The target was a bacterial DUF1830 domain-containing protein, possibly represented here by a single domain.

Target sequence: MSLGCCSYRNDDDRMVILRCFGSDGFYLERVIFPFEVLNFVAPPEAEVEIWSHSIGSPELVATHPIRELVAPEPAELVNSN

The binder was a nanobody (VHH) of 122 residues.

Starting sequence: EVQLVESGGGVVQPGGSLRLSCAASGFTLSDYFTYWYRQAAGIERELIASISTIGQINYVDSVKGRFTISRDNSENTMYLQMNSLRAEDTGLYYCAAAALRGPDSDRSEFYWGQGTLVTVSS

Computed backbone of the complex, before any changes:
Amino acid sequence: MSLGCCSYRNDDDRMVILRCFGSDGFYLERVIFPFEVLNFVAPPEAEVEIWSHSIGSPELVATHPIRELVAPEPAELVNSN
Amino acid sequence: EVQLVESGGGVVQPGGSLRLSCAASGFTLSDYFTYWYRQAAGIERELIASISTIGQINYVDSVKGRFTISRDNSENTMYLQMNSLRAEDTGLYYCAAAALRGPDSDRSEFYWGQGTLVTVSS
């Protein structure tokens, strides 16, 4: 299982929950506070769900394939290669 | 049968400290997102702190540096340590738990405790 660097920014003033599903039982979940960036790793075929969660039951508000969340590669930004 | 029972509320002076507990029964707390909410009179409940199923902790800005959430999995209990309390922290404090449906879960639930009252000042 190959894992890639990913990033998601919560642009809202509400907390959201990120869930990520990949093959071979990969599963990740994280809470993202308002206006924060979550950096995480996931396999390239994974799919991400974003759930809005305030006072009531969580609701699904977005889905993304992982390729939409790939962060700029740190090596391109840092290592001057 | 799922229950969340808060305890530890009371009256405390401004600048004081208080520790709340949330004891869970009927489910394993570490399998759920767990939360503390508070509700002052006349306003909506506010989410103030959370622990994810893998232990990731978050706080709302208004309590950062003053409140500490923690979990003791062996006692199936979540805590909220509240320091440097202010009058605006007065309210009912609820714990809550959520499970989202996943690929291998048949639970998609949201539970509330009954609340514990925290009164700051006077």

The target site combined strand residues, including Ile17, Arg19, Glu29, Arg30, Val31 and Trp51, with loop residues Met15, Phe33 and His53 through Pro58. Numbering runs sequentially along each chain and follows no antibody scheme. All structures and binding outcomes were computed, with no experimental measurements behind them. Each trial made one or more replacements in the working design, the best binder up to that point, and was judged against it.

## Trial 1: Tyr35Ile

Tyr35Ile, in CDR1, was predicted to weaken binding. The tyrosine had rested against target Met15 and His53 and formed a hydrogen bond to the histidine. Isoleucine lacks both the ring and the hydroxyl, which may explain the loss, although the variant could not be placed reliably on the target. The starting sequence remained the working design.

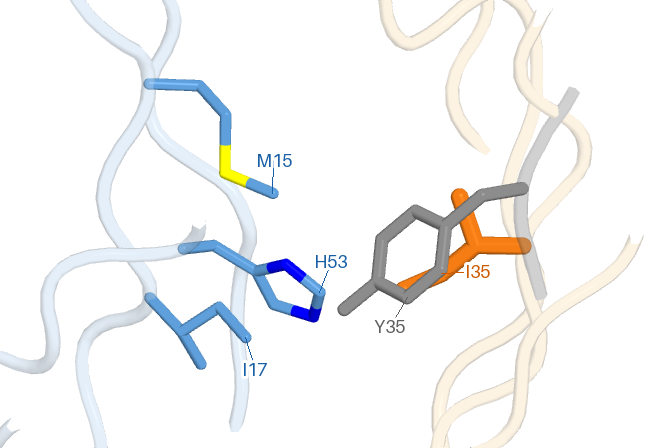
Tyr35Ile is shown with the old side chain in gray, the new one in orange, and target Met15, Ile17 and His53 in blue. Each close-up shows one of several predicted models, with close polar atoms joined by dashes; the description keeps to bonds found in a majority of the models.

## Trial 2: Ile54Ser/Leu100Pro

Ile54Ser/Leu100Pro made the nanobody less likely to bind, by the model. Ile54 in CDR2 had only grazed target Glu29, whereas Leu100 in CDR3 had nestled among target Ile17, Arg19, Trp51 and Pro58. The leucine seemed the costlier loss, but the replacements were not separated and no dependable binding geometry emerged. Neither was kept.

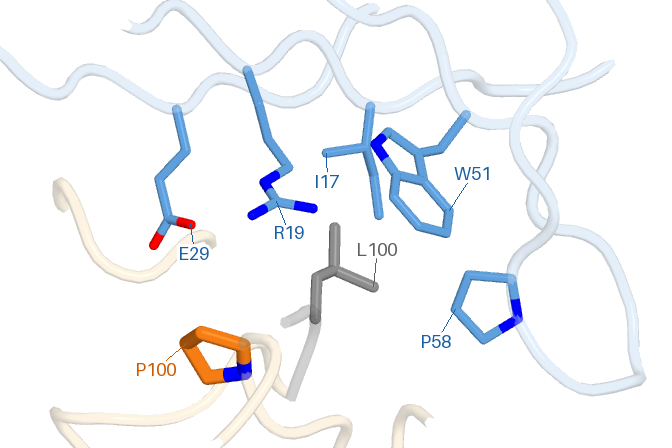
Leu100Pro is overlaid on the earlier design's pose, beside target Ile17, Arg19, Glu29, Trp51 and Pro58.

## Trial 3: Leu100Ser

On its own, Leu100Ser was predicted to destabilize the complex and was set aside. The variant's position was uncertain, but a small, polar serine would probably leave uncovered the nonpolar surface that leucine had shielded on target Ile17, Trp51 and Pro58.

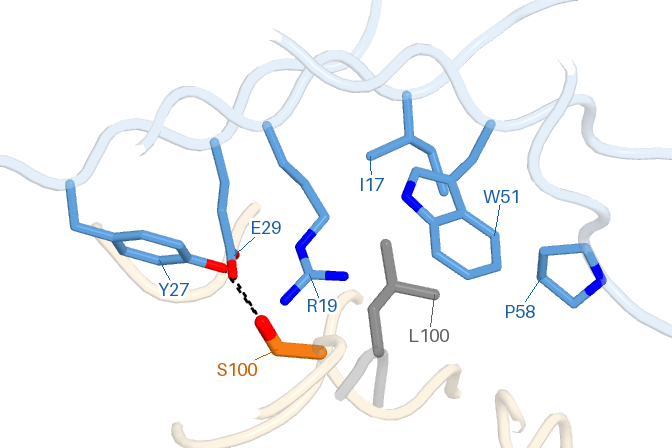
Leu100Ser is shown among target Ile17, Arg19, Tyr27, Glu29, Trp51 and Pro58.

## Trial 4: Ser52Thr/Tyr59Trp

The CDR2 pair Ser52Thr/Tyr59Trp was predicted to strengthen binding. Ser52 had made no consistent contact, while Thr52 hydrogen-bonded to target Glu29 and lay against both Glu29 and Arg30. Threonine's extra methyl group may have added packing and oriented the hydroxyl. Position 59 merely brushed target Phe33 with either ring. The contacts pointed to Thr52 without isolating its effect, and both replacements entered the working design.

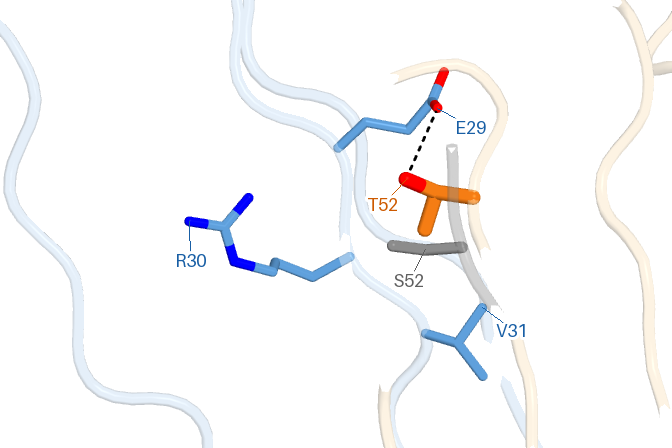
Ser52Thr is shown beside target Glu29, Arg30 and Val31.

## Trial 5: Ser50Tyr/Phe110Leu

Binding was predicted to weaken sharply with Ser50Tyr/Phe110Leu. Ser50 in CDR2 had sat against target Val31, and Phe110 in CDR3 had covered target His53, Ile55, Gly56 and Ser57. Tyrosine might crowd the first site and leucine underfill the second, but the model gave no trustworthy arrangement, and neither could be singled out. The pair was dropped.

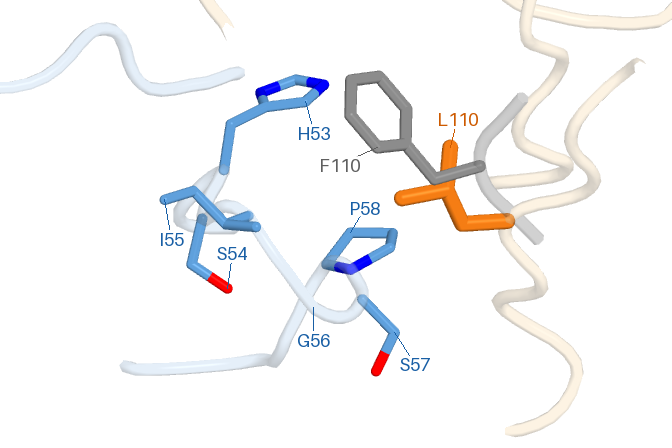
Phe110Leu is shown along the target loop from His53 to Pro58.

## Trial 6: Asn58Val/Trp59Leu

Asn58Val/Trp59Leu, in CDR2, was predicted to destabilize the complex greatly and was not retained. Asn58 had hydrogen-bonded to target Glu36 and the backbone of target Val31. Valine touched target Val31 and Phe33, but its side chain could form neither bond. Leu59, like the tryptophan, only skimmed target Phe33.

Elsewhere, binder Tyr37 gained a hydrogen bond to target His53, while binder Ser50, Thr52 and Phe110 lost contact with target Val31, Arg30 and Ile55, respectively. The missing asparagine bonds were a plausible cause, though not an isolated one.

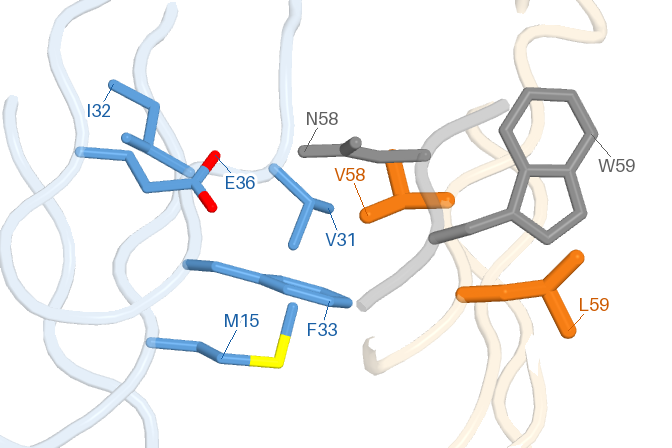
Asn58Val/Trp59Leu is shown with target Met15, Val31, Ile32, Phe33 and Glu36.

## Trial 7: Gln56Asn

By the model, Gln56Asn made the nanobody more likely to bind. This CDR2 position leaned on target Arg30 before and after, so the contacts did not explain the gain. A shorter amide side chain may give up less freedom on binding. Asn56 joined the working design.

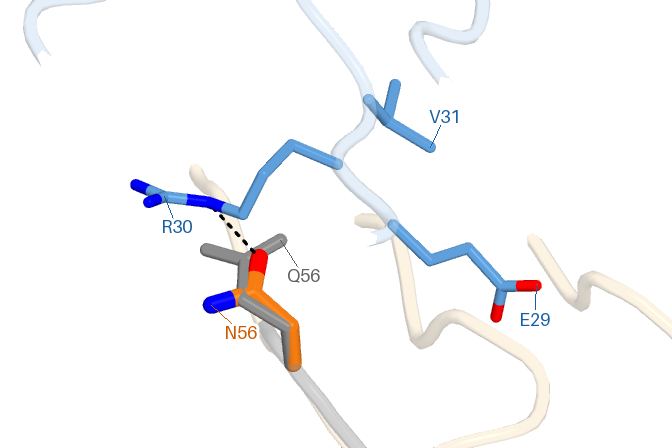
Gln56Asn is shown near target Glu29, Arg30 and Val31.

## Trial 8: Asn56Trp

Asn56Trp was predicted to weaken binding. Tryptophan still met target Arg30, and binder Tyr37 gained a hydrogen bond to the backbone of target Ser54, so no lost contact accounted for the result. Taken with the glutamine comparison, it suggested that a compact side chain suited this position. Asn56 stayed.

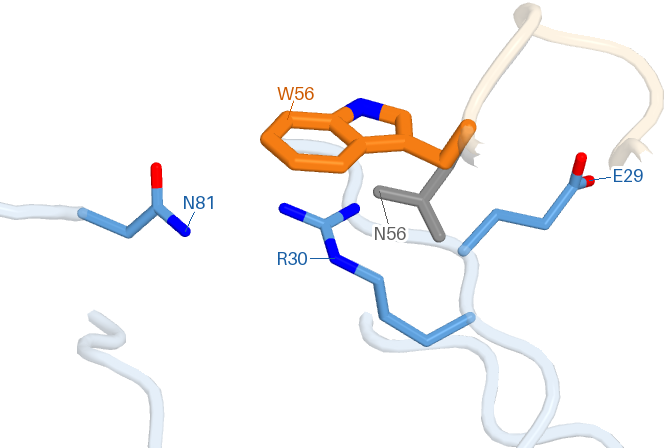
Asn56Trp is shown with target Glu29, Arg30 and Asn81.

## Trial 9: Asn58Phe/Leu100Asp

With Asn58Phe/Leu100Asp, the nanobody was far less likely to bind, by the model, and had no well-defined placement. Phenylalanine could not reproduce the hydrogen bond from Asn58 to the target Val31 backbone. Aspartate brought a charge to a largely nonpolar patch, where burial would probably be costly despite nearby target Arg19. Either or both could have been responsible, and both were discarded.

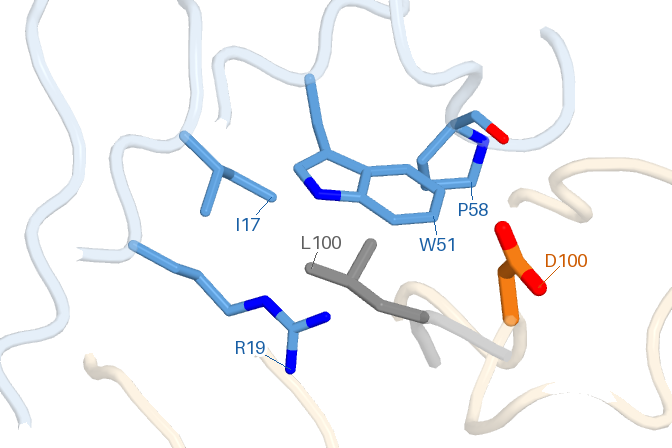
Leu100Asp is superimposed on the earlier design's pose, with target Ile17, Arg19, Trp51 and Pro58.

## Trial 10: Trp59Tyr

Trp59Tyr, which restored the starting residue, was predicted to stabilize the complex. Tryptophan had made glancing contact with target Phe33 and Glu36, and tyrosine did so with Phe33 alone, a difference too small to explain the gain. The result implied that Thr52 had supplied the benefit in trial 4. The working design now carried Thr52, Asn56 and Tyr59.

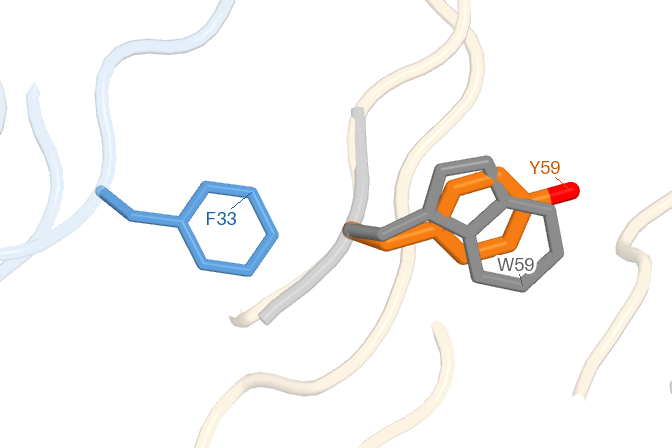
Trp59Tyr is shown next to target Phe33.

## Trial 11: Asn58Glu

Asn58Glu left predicted binding essentially unchanged. Glutamate stayed against target Phe33 but exchanged the hydrogen bonds to target Val31 and Glu36 for a salt bridge with target Arg30. The binder's own Phe33 also lost contact with target Val31. The new charge pair appeared to offset these losses, and the working design kept Asn58.

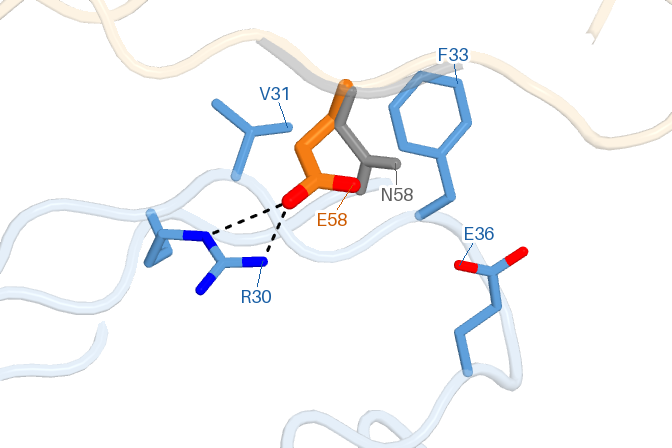
Asn58Glu is shown among target Arg30, Val31, Phe33 and Glu36.

## Trial 12: Tyr35Leu

Tyr35Leu was predicted to weaken binding severely and was rejected. Leucine scarcely reached target Met15 and lost both the packing and the hydrogen bond with target His53. Binder Ala98 parted from target Pro58, while binder Phe110 traded target Ile55 for Pro58. New hydrogen bonds, from binder Tyr37 to target His53 and from the binder Arg101 backbone to target Arg19, apparently did not compensate. As with isoleucine, hydrophobicity alone seemed insufficient.

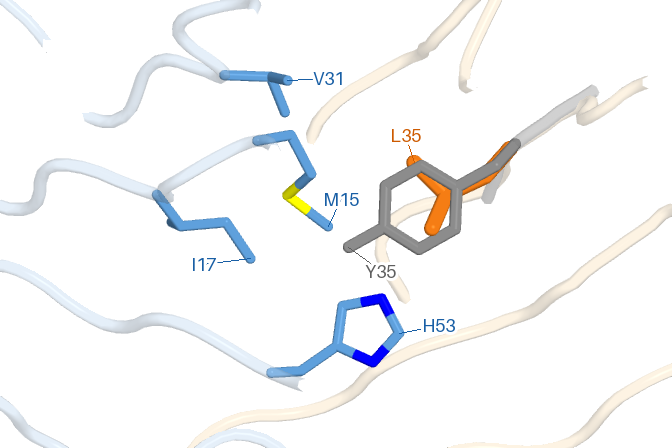
Tyr35Leu is shown with target Met15, Ile17, Val31 and His53.

## Trial 13: Ala98Leu

The model predicted that Ala98Leu, in CDR3, would strongly destabilize the complex. Leucine maintained contact with target Pro58, but binder Tyr35 lost its hydrogen bond and packing with target His53, and binder Phe110 left target Gly56. Framework residues Tyr37 and Trp112 picked up contacts with target Ser54 and Ile55, respectively. The added bulk probably shifted the fit against this target loop, and Ala98 was retained.

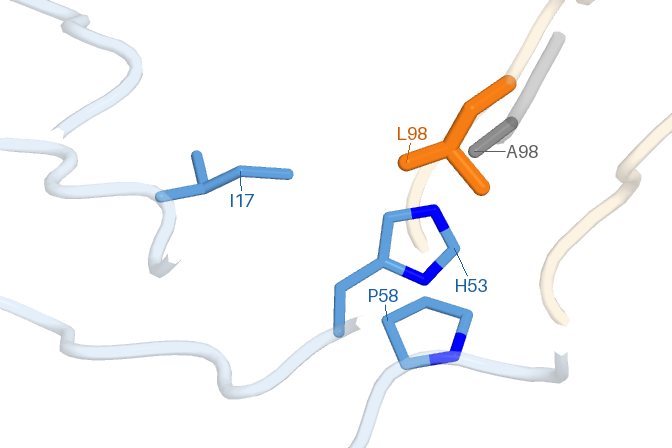
Ala98Leu is shown beside target Ile17, His53 and Pro58.

## Trial 14: Ser50Ile/Leu100His

Ser50Ile/Leu100His made binding much less likely, by the model, and yielded no convincing complex. Isoleucine added bulk where serine had met target Val31, and histidine put a polar ring where leucine had fitted against target Ile17 and Trp51. Their contributions could not be separated, and neither was carried forward.

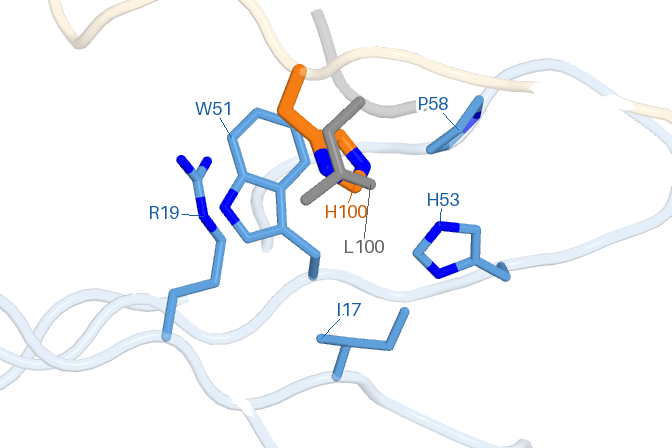
Leu100His is shown among target Ile17, Arg19, Trp51, His53 and Pro58.

## Trial 15: Thr53Leu

Thr53Leu, in CDR2, was predicted to weaken binding greatly. Threonine had lain against target Glu29 and hydrogen-bonded to it through both backbone and side chain. The variant's orientation was unresolved, but swapping a hydroxyl for a larger hydrocarbon group would probably deprive the carboxylate of a partner and crowd it. Thr53 remained.

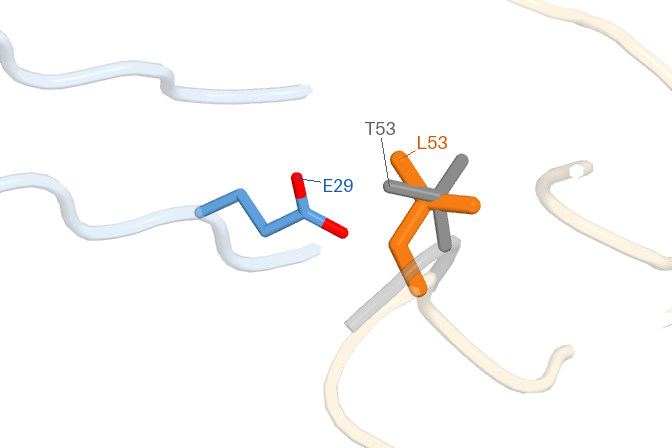
Thr53Leu is shown next to target Glu29.

## Trial 16: Arg101Trp

The CDR3 replacement Arg101Trp was predicted to destabilize the complex and was not adopted. Arginine had rested on target Trp51, whereas tryptophan found no lasting contact, although binder Trp112 gained a hydrogen bond to the target Ile55 backbone. A flexible, positively charged side chain may have suited the target's indole ring better than a second rigid ring did.

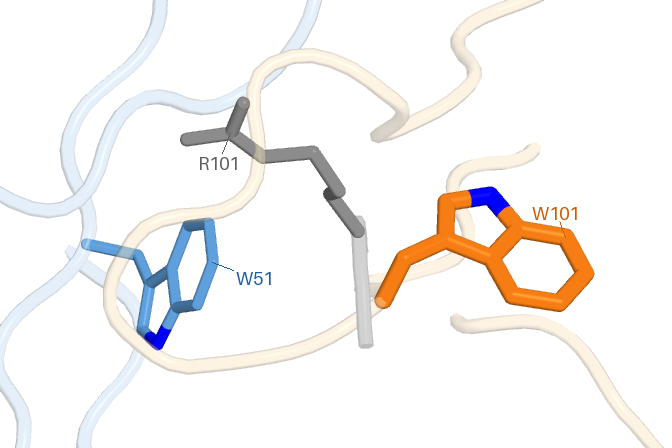
Arg101Trp is shown with target Trp51.

## Trial 17: Leu100Pro

Tested alone, Leu100Pro left the nanobody far less likely to bind, by the model. No reliable structure of the complex was obtained. Proline has less reach toward target Ile17, Arg19, Trp51 and Pro58, and may also have distorted the CDR3 backbone. As with serine, the loss of leucine's packing was a likely cause, and Leu100 stayed.

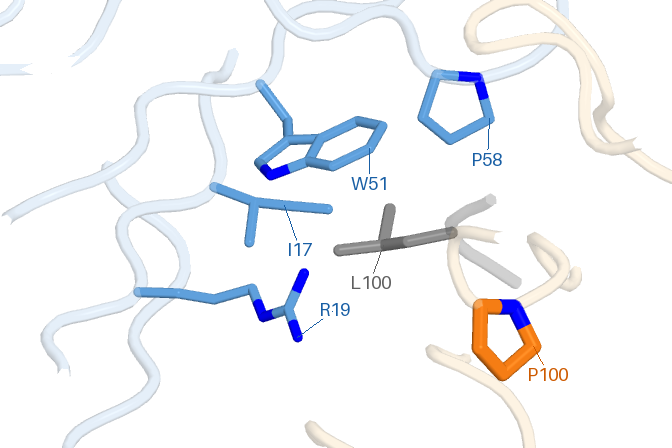
Leu100Pro is placed on the earlier design's pose, near target Ile17, Arg19, Trp51 and Pro58.

## Trial 18: Tyr35Ser

Binding was predicted to weaken drastically with Tyr35Ser, and the model did not settle on a binding mode. Serine kept a hydroxyl but was probably too short to reach target His53 or cover target Met15. Together with isoleucine and leucine, it suggested a need for tyrosine's combination of length, ring and polar tip. Tyr35 was kept.

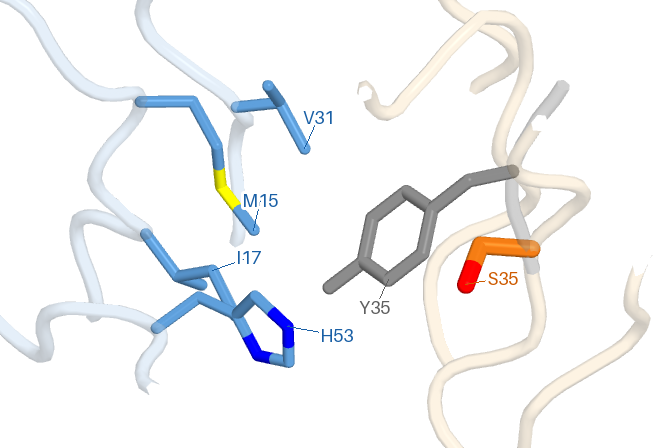
Tyr35Ser is shown beside target Met15, Ile17, Val31 and His53.

## Trial 19: Ala99Met

Ala99Met, in CDR3, was predicted to destabilize the complex severely and was dropped. Alanine had been in marginal contact with target Pro58, and methionine had no steady target partner. Binder Asn58 lost its hydrogen bond to target Glu36, while binder Trp112 gained packing and a hydrogen bond with target Ile55. These shifts did not readily explain so large an effect; the longer side chain may have altered the shape of CDR3.

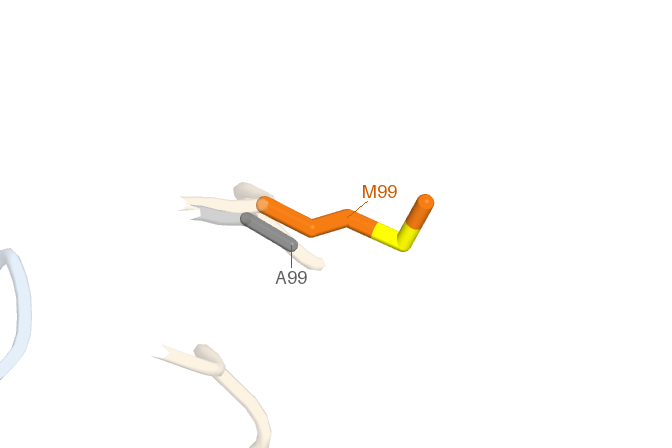
Ala99Met is shown with no target residue close enough to be drawn.

## The resulting design

The best design of the series differed from the start by Ser52Thr/Gln56Asn. It was far more likely to bind than the starting nanobody, by the model, although confidence in its predicted interface was moderate.

Final sequence: EVQLVESGGGVVQPGGSLRLSCAASGFTLSDYFTYWYRQAAGIERELIASITTIGNINYVDSVKGRFTISRDNSENTMYLQMNSLRAEDTGLYYCAAAALRGPDSDRSEFYWGQGTLVTVSS

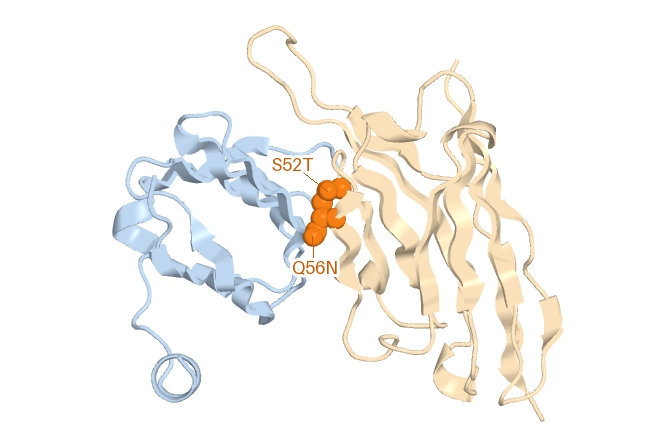
The whole final complex is shown with the target in pale blue, the binder in pale orange and the Ser52Thr/Gln56Asn side chains as orange spheres.

The predictions favored a binder that combined fitted nonpolar contacts with a polar CDR2. Single replacements supported tyrosine at binder position 35, against target Met15 and His53, and leucine at 100, among target Ile17, Arg19, Trp51 and Pro58. In CDR2, the model favored threonines at 52 and 53 as hydrogen-bond partners for target Glu29, and a compact asparagine at 56 beside target Arg30. Position 58 accepted either asparagine or glutamate, each with polar partners, while tyrosine was preferred to tryptophan at 59. In CDR3, arginine at 101 suited target Trp51. Binder Phe33, Ser50 and Phe110 also lined the interface, but none was tested alone.

The predictions argued against aliphatic or small residues at 35, serine or proline at 100, leucine at 53, tryptophan at 56 or 101, and bulky replacements for the alanines at 98 and 99. Overall, they favored side chains that fitted the available space and satisfied the target's polar groups over added hydrophobic bulk.